The target is a bacterial DUF2922 domain-containing protein.

Target sequence: MFMVIIKWKDGTSSSMNLSIQHAPANPTEEDFKDLLTMTKAVVDTALNDGSFPGRSKKDLDTIEIITTSAN

Starting nanobody, numbered sequentially along the chain: QVQLQESGGGLVQAGSSLRLACAATGSFFSSLDVGWYRQAPGKQRGMVAIITSGGSTNYADSVKGRFTISRDNAKNTVYLQMNSLKPEDTATYYCHAKLSVQVEGTPLPHEYWGQGTQVTVSS

The structures here are computed, not measured, so read every effect on binding as a prediction.

## Variant 1: Ser100

With threonine in place of Ser100 in the binder's CDR3, the complex shows improved predicted binding. Serine only grazes the target's Ser19, Ile20 and Gln21, and threonine just brushes the first two. Nearby, the binder's Gln102 gains a hydrogen bond to target Ser19, while its Val101 loses contact with target Leu18. The β-branched threonine may steady the extended backbone here, though its own contacts do not explain the gain. This variant becomes the template, the design on which further mutations are made.

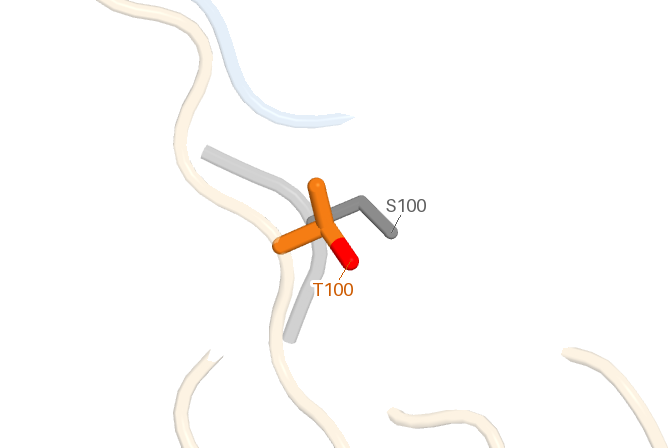
Threonine (orange) in place of Ser100 (gray), with no target residue near enough to appear in the blue used for the target. The close-ups each come from a single predicted structure, whose polar contacts are dashed; some don't hold up in repeat predictions, and the text doesn't count them.

## Variant 2: Ser27

What glutamate in place of Ser27 produces is much weaker predicted binding. This CDR1 serine nestles against a target helix, hydrogen bonding to Asp31, Asp34 and the backbone of Glu30. Glutamate loses those bonds and brings its negative charge close to Asp34, so repulsion probably adds to the cost. The template keeps serine.

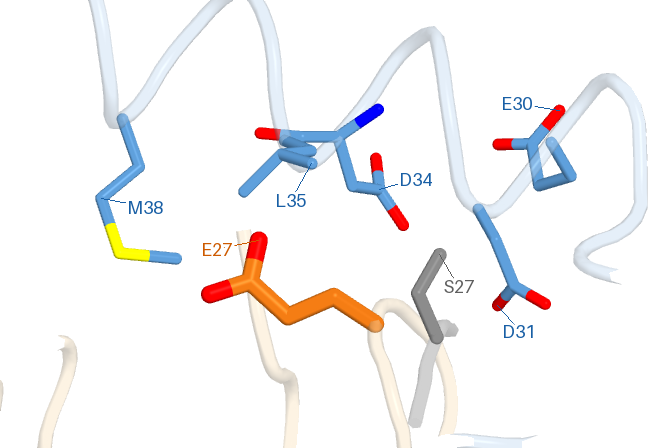
Glutamate in place of Ser27, beside target Glu30, Asp31, Asp34, Leu35 and Met38.

## Variant 3: Ser27 and Ser53

Putting glutamate in place of Ser27 and threonine in place of Ser53 should make binding far weaker. In the template, Ser53 of CDR2 touches the target's His22 and hydrogen bonds to it. The variant cannot be placed reliably on the target, so its contacts are unknown. Glutamate was already damaging alone, which leaves us unable to judge the threonine. Neither is kept.

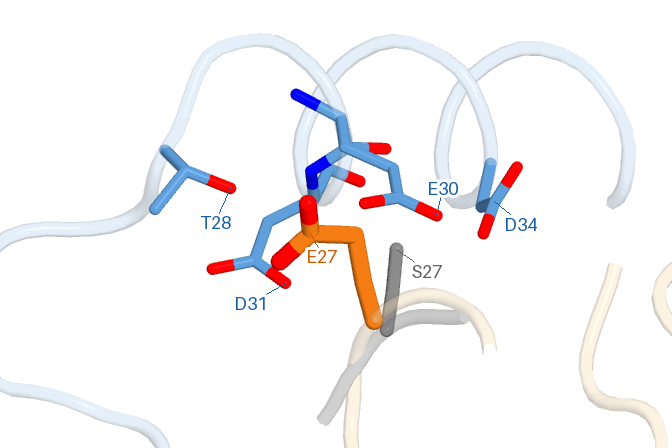
Glutamate in place of Ser27, overlaid on the template's pose near target Thr28, Glu30, Asp31 and Asp34.

## Variant 4: Ser53

Introducing asparagine in place of Ser53 is predicted to leave binding essentially intact. Asparagine still rests against the target's His22 but no longer hydrogen bonds to it. That bond may be worth little, as often happens when water can serve as an alternative partner. With nothing gained, serine stays.

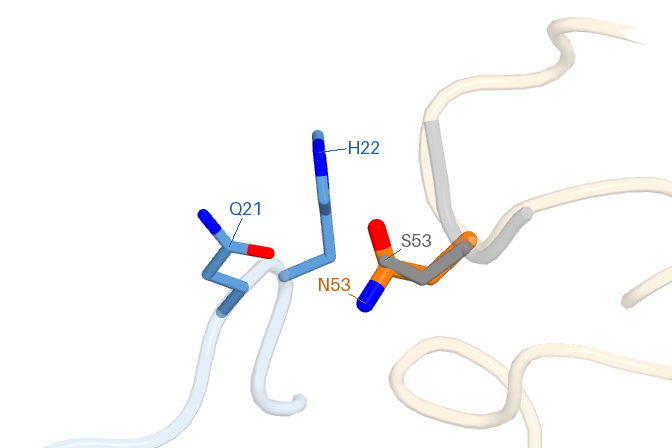
Asparagine in place of Ser53, with target Gln21 and His22.

## Variant 5: Ser31

Predicted affinity with tyrosine in place of Ser31 is severely compromised. This CDR1 serine hydrogen bonds to the backbone of the target loop at Gln21, His22 and Ala23. Tyrosine instead lies against target Ile20, Ala23, Pro24, Asp31 and Leu35, the very patch that the binder's Phe28 covers in the template.

The binder shifts: its Phe28 reaches target Met38, and its Ser27 loses hydrogen bonds to target Asp31 and Asp34. New contacts from the binder's Ser30 and Thr52 apparently cannot compensate. The likely lesson is that a large ring can find contacts of its own while disturbing a better arrangement around it. The template is unchanged.

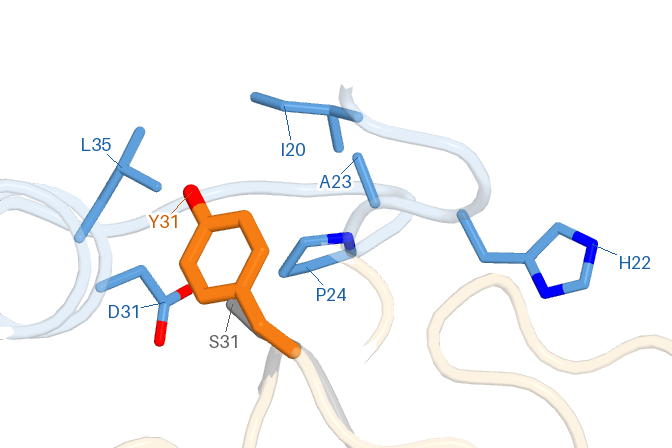
Tyrosine in place of Ser31, with the old binder overlaid on the new pose near target Ile20, His22, Ala23, Pro24, Asp31 and Leu35.

## Variant 6: Phe28 and Leu108

With arginine in place of Phe28 and valine in place of Leu108, the complex shows greatly impaired predicted binding. In the template, Phe28 of CDR1 sits on a largely nonpolar patch between the target's loop and helix, and Leu108 of CDR3 touches target Val42. No trustworthy pose emerges for the variant. Burying arginine's charge could be costly, and valine might fall short of Val42, but the two effects cannot be separated. Both mutations are dropped.

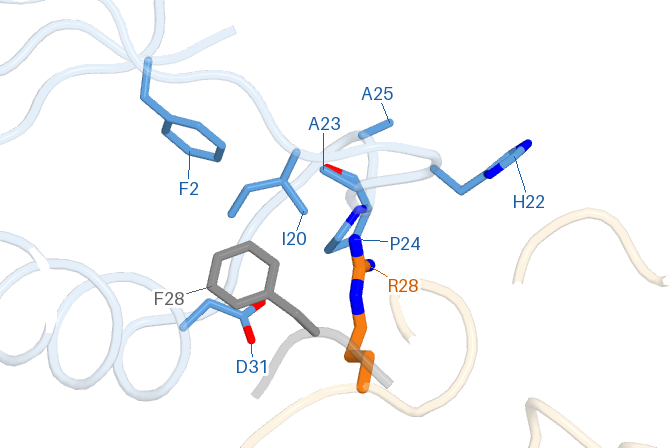
Arginine in place of Phe28, overlaid on the template's pose among target residues including Phe2, Ile20, Ala23, Pro24 and Asp31.

## Variant 7: Ser27

Threonine in place of Ser27 produces weaker computed binding. Threonine still touches the target's Asp34 and bonds to it through its own backbone, but serine's side-chain hydrogen bonds to the helix are gone. The binder's Gln102 also loses its added bond to target Ser19. Keeping a hydroxyl is evidently not enough, perhaps because the extra methyl group stops it from pointing the same way. Serine remains.

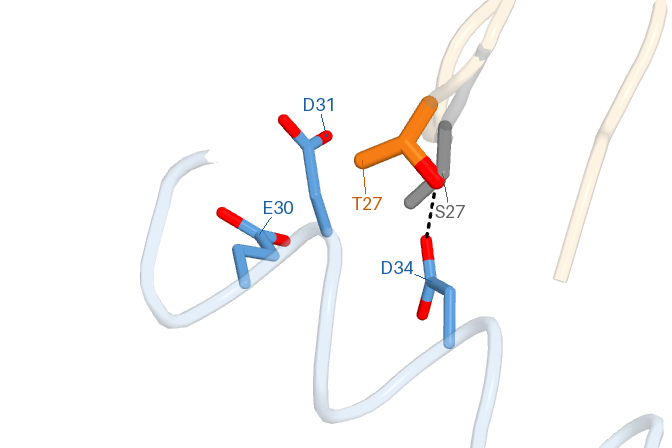
Threonine in place of Ser27, beside target Glu30, Asp31 and Asp34.

## Variant 8: Ser53 and Val103

Giving the binder alanine in place of Ser53 and glutamine in place of Val103 should make binding weaker. Alanine keeps contact with target His22 but loses the hydrogen bond. In CDR3, glutamine meets the same target residues as valine, Met16, Leu18 and Val42, but sets a polar amide among these greasy side chains. Since asparagine at 53 lost the His22 bond harmlessly, glutamine is the likelier cause, although no variant isolates it. Neither mutation is carried forward.

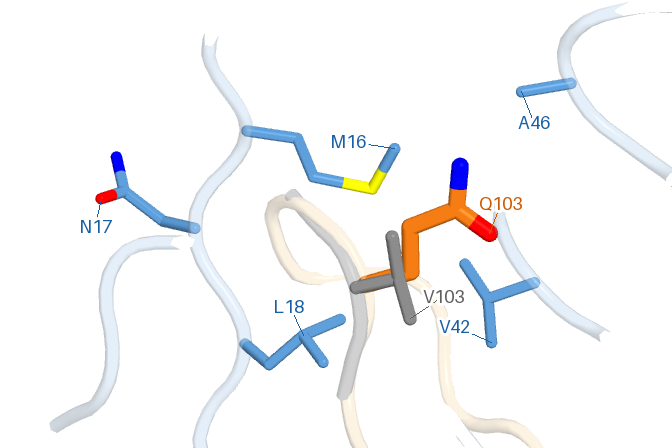
Glutamine in place of Val103, with target Met16, Asn17, Leu18, Val42 and Ala46.

## Variant 9: Phe28 and Ser31

Introducing isoleucine in place of Phe28 and proline in place of Ser31 is expected to lower binding sharply. The modelled pose is too uncertain to read, so we must reason from the template. Isoleucine is nonpolar but lacks the broad ring that spans target Ile20, Pro24 and Leu35. Proline has no hydroxyl to offer the target loop and also constrains CDR1. Either could account for the loss, and both are discarded.

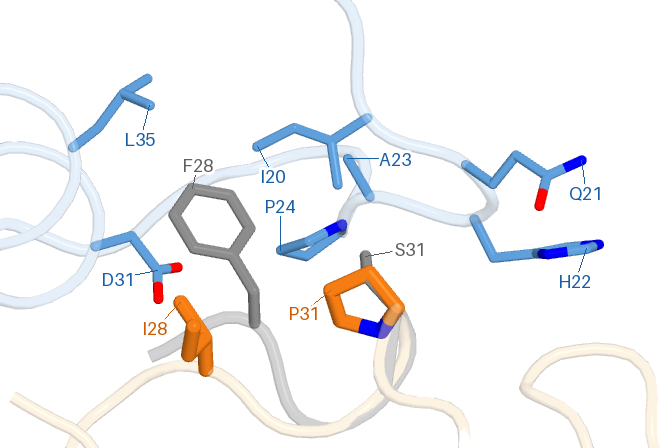
Isoleucine in place of Phe28 and proline in place of Ser31, overlaid on the template's pose near target Ile20 through Pro24, Asp31 and Leu35.

## Variant 10: Phe28 and Leu99

Computed affinity with arginine in place of Phe28 and methionine in place of Leu99 is badly compromised. Leu99 of CDR3 normally leans on the target's Met38, but this variant has no dependable pose to show what replaces that contact. Both variants carrying Arg28 fare poorly, which casts suspicion on it, though each has a second mutation. The template stands.

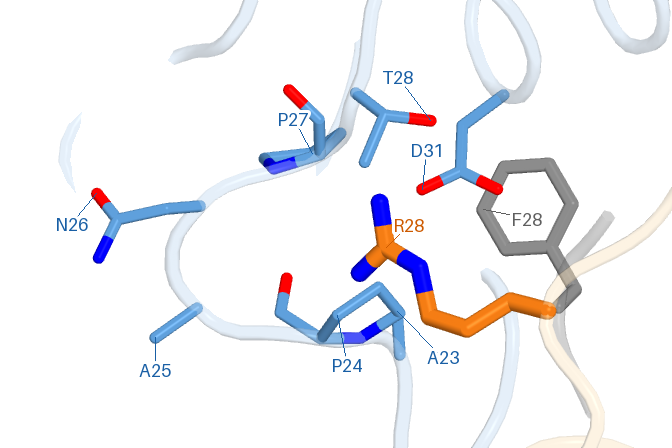
Arginine in place of Phe28, overlaid on the template's pose near target Ala23 through Thr28 and Asp31.

## Variant 11: Ser30 and Gly54

With glutamate in place of Ser30 and arginine in place of Gly54, the complex shows strongly impaired binding in the prediction. In the template, Ser30 of CDR1 hydrogen bonds to the backbone of target His22, a residue that Gly54 of CDR2 only skims. The variant's position on the target is unresolved. Two long, charged side chains may crowd this loop, but we cannot assign the loss to either, and neither is kept.

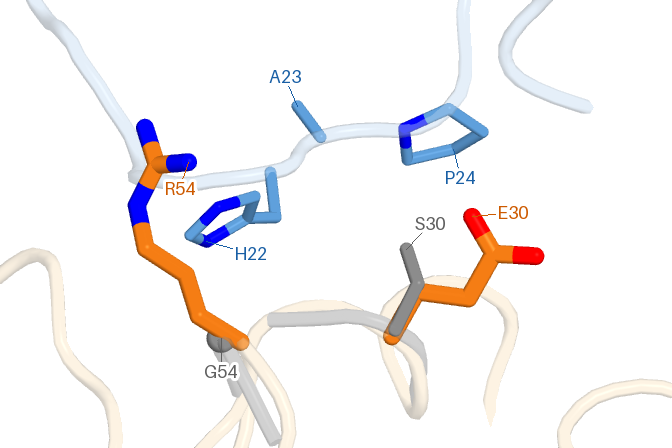
Arginine in place of Gly54 and glutamate in place of Ser30, overlaid on the template's pose near target His22, Ala23 and Pro24.

## Variant 12: Val101 and Gln102

What isoleucine in place of Val101 and threonine in place of Gln102 produce together is tighter predicted binding. Isoleucine contacts target Ile20 and Met38, as valine does. Threonine keeps the backbone-to-backbone hydrogen bond with target Ser19 and gives up glutamine's additional bond to it. The larger isoleucine may fill the nonpolar space better, and threonine may favor the extended shape that pairs CDR3 with the target strand. The credit cannot be divided, and both mutations enter the template.

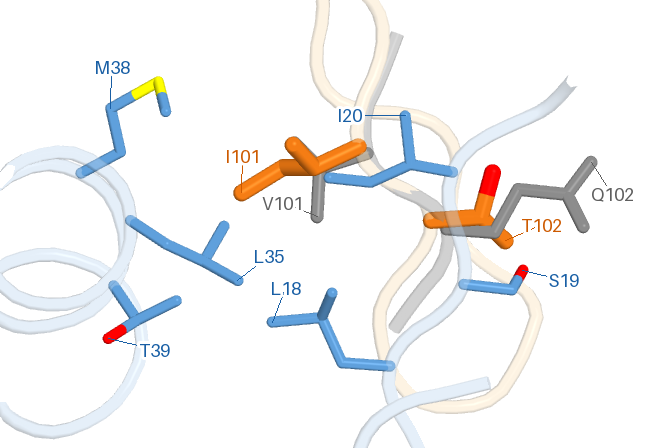
Isoleucine in place of Val101 and threonine in place of Gln102, with target Leu18, Ser19, Ile20, Leu35, Met38 and Thr39.

## Variant 13: Phe28

Putting lysine in place of Phe28 should make binding much weaker. The template's ring touches target Phe2, Ile20, Ala23, Pro24, Asp31 and Leu35, whereas the lysine variant finds no convincing pose. Here position 28 changes alone, so the loss belongs to it. Even with the target's Asp31 nearby, a flexible, positively charged chain seems a poor substitute for a ring on this mostly hydrophobic surface. Phenylalanine stays.

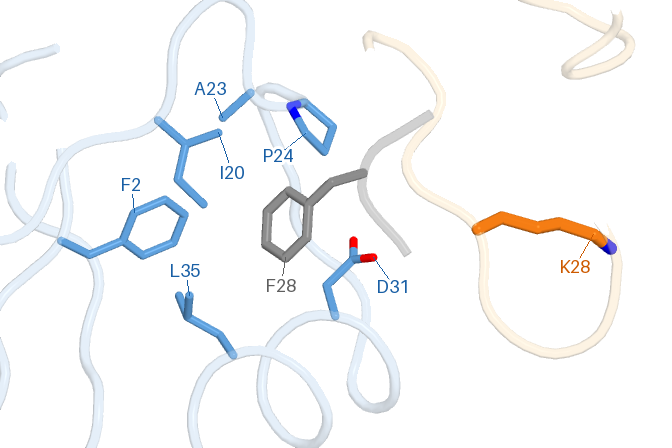
Lysine in place of Phe28, overlaid on the template's pose among target Phe2, Ile20, Ala23, Pro24, Asp31 and Leu35.

## Variant 14: Ser27

Introducing aspartate in place of Ser27 is predicted to lower binding greatly. Aspartate makes only glancing contact with target Asp31 and Asp34, and serine's hydrogen bonds disappear. Both acidic replacements fare worse than neutral threonine, which suggests two costs: losing serine's close fit, and bringing negative charge to an acidic helix. The mutation is not kept.

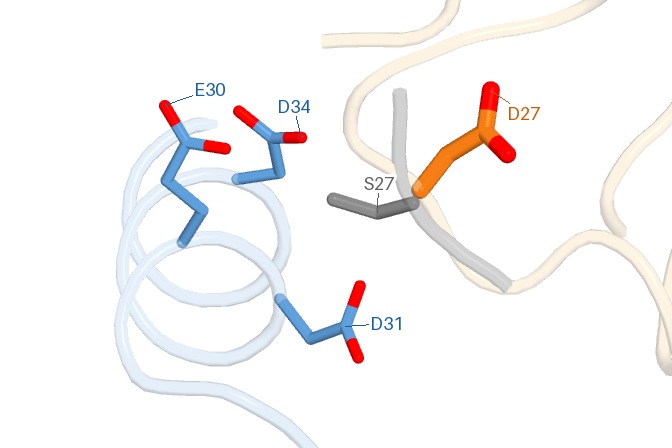
Aspartate in place of Ser27, beside target Glu30, Asp31 and Asp34.

## Variant 15: Leu108

Predicted affinity with tyrosine in place of Leu108 is improved. Both side chains lie against the target's Val42, and the only change elsewhere is that the binder's Glu104 no longer presses against target Asn17. The contacts offer no clear explanation, although a broad ring may cover this part of the helix more fully. Tyr108 joins the template.

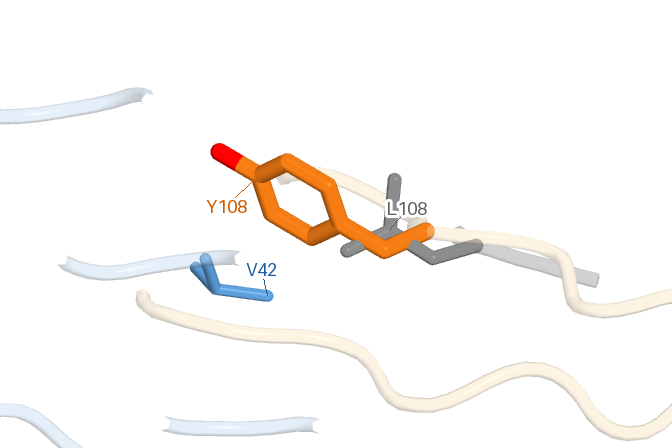
Tyrosine in place of Leu108, with target Val42.

## Variant 16: Tyr108

With phenylalanine in place of Tyr108, the complex shows about the same predicted binding. The mutation removes only the hydroxyl, and the ring still meets target Val42. This suggests that tyrosine's advantage over leucine comes from the ring itself. The template retains tyrosine.

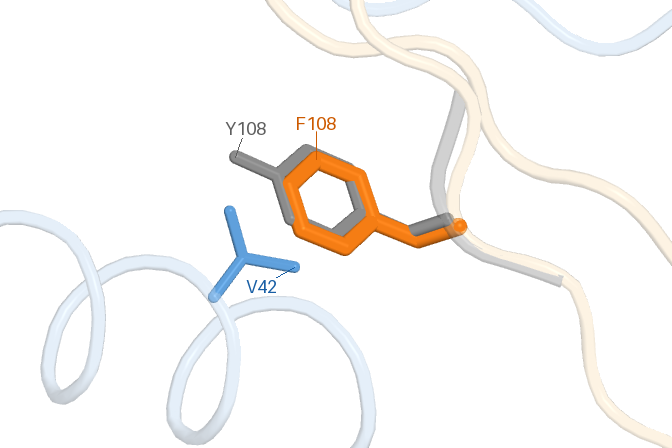
Phenylalanine in place of Tyr108, with target Val42.

## Variant 17: Ser53

On the current template, asparagine in place of Ser53 produces essentially unaltered computed binding. As before, contact with target His22 survives while the hydrogen bond is lost, so the intervening CDR3 mutations do not seem to have made that bond more important. Serine stays.

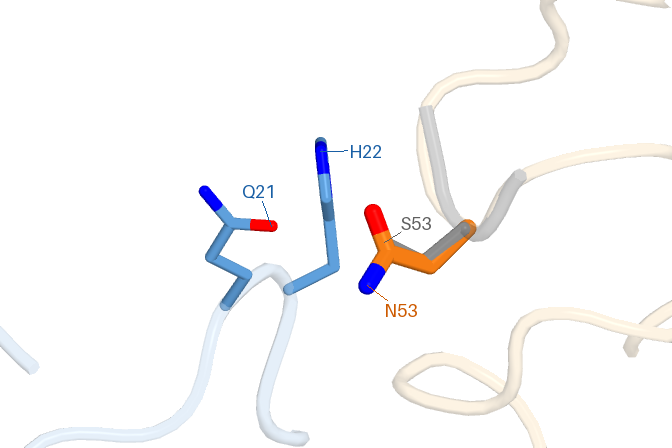
Asparagine in place of Ser53, beside target Gln21 and His22.

## What the predictions favor

The best design is variant 15, which carries Thr100, Ile101, Thr102 and Tyr108, all in CDR3. It is predicted to bind far better than the starting nanobody, and its interface is modelled with confidence.

Final sequence: QVQLQESGGGLVQAGSSLRLACAATGSFFSSLDVGWYRQAPGKQRGMVAIITSGGSTNYADSVKGRFTISRDNAKNTVYLQMNSLKPEDTATYYCHAKLTITVEGTPYPHEYWGQGTQVTVSS

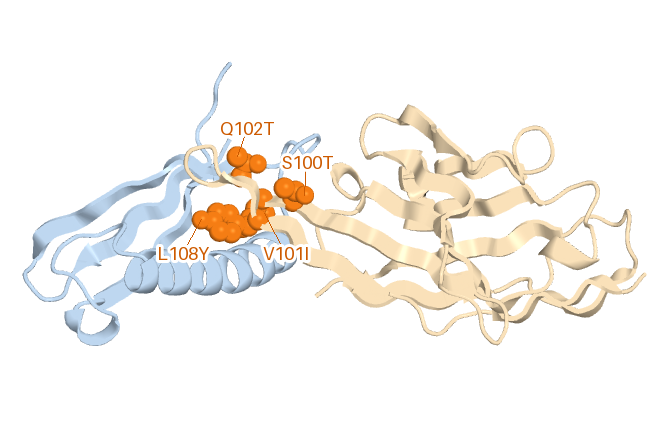
The final complex, with the target pale blue, the binder pale orange and the side chains that differ from the start as orange spheres.

In CDR1, the predictions favor a phenylalanine flanked by small hydrogen-bonding residues. Phe28 covers the patch formed by target Phe2, Ile20, Pro24 and Leu35. Ser27 fits against the acidic helix, while Ser30 and Ser31 bond to the backbone of the target loop. Position 53 in CDR2 is more forgiving and accepts serine or asparagine.

In CDR3, they favor a β-branched stretch from 100 to 103, with the backbones of Thr102 and Glu104 pairing with target Ser19 and Asn17. Nonpolar Ile101 and Val103 between them cover target Met16, Leu18, Ile20, Leu35, Met38 and Val42, and either tyrosine or phenylalanine suits position 108. The binder's Leu99 and His110 also contact target Met38, though neither is tested alone.

The predictions argue against acidic residues or even threonine at 27, positive charge at 28 and a bulky ring at 31. Less certainly, because the evidence comes from paired mutations, they also disfavor a polar side chain at 103 and long, charged ones at 30 and 54.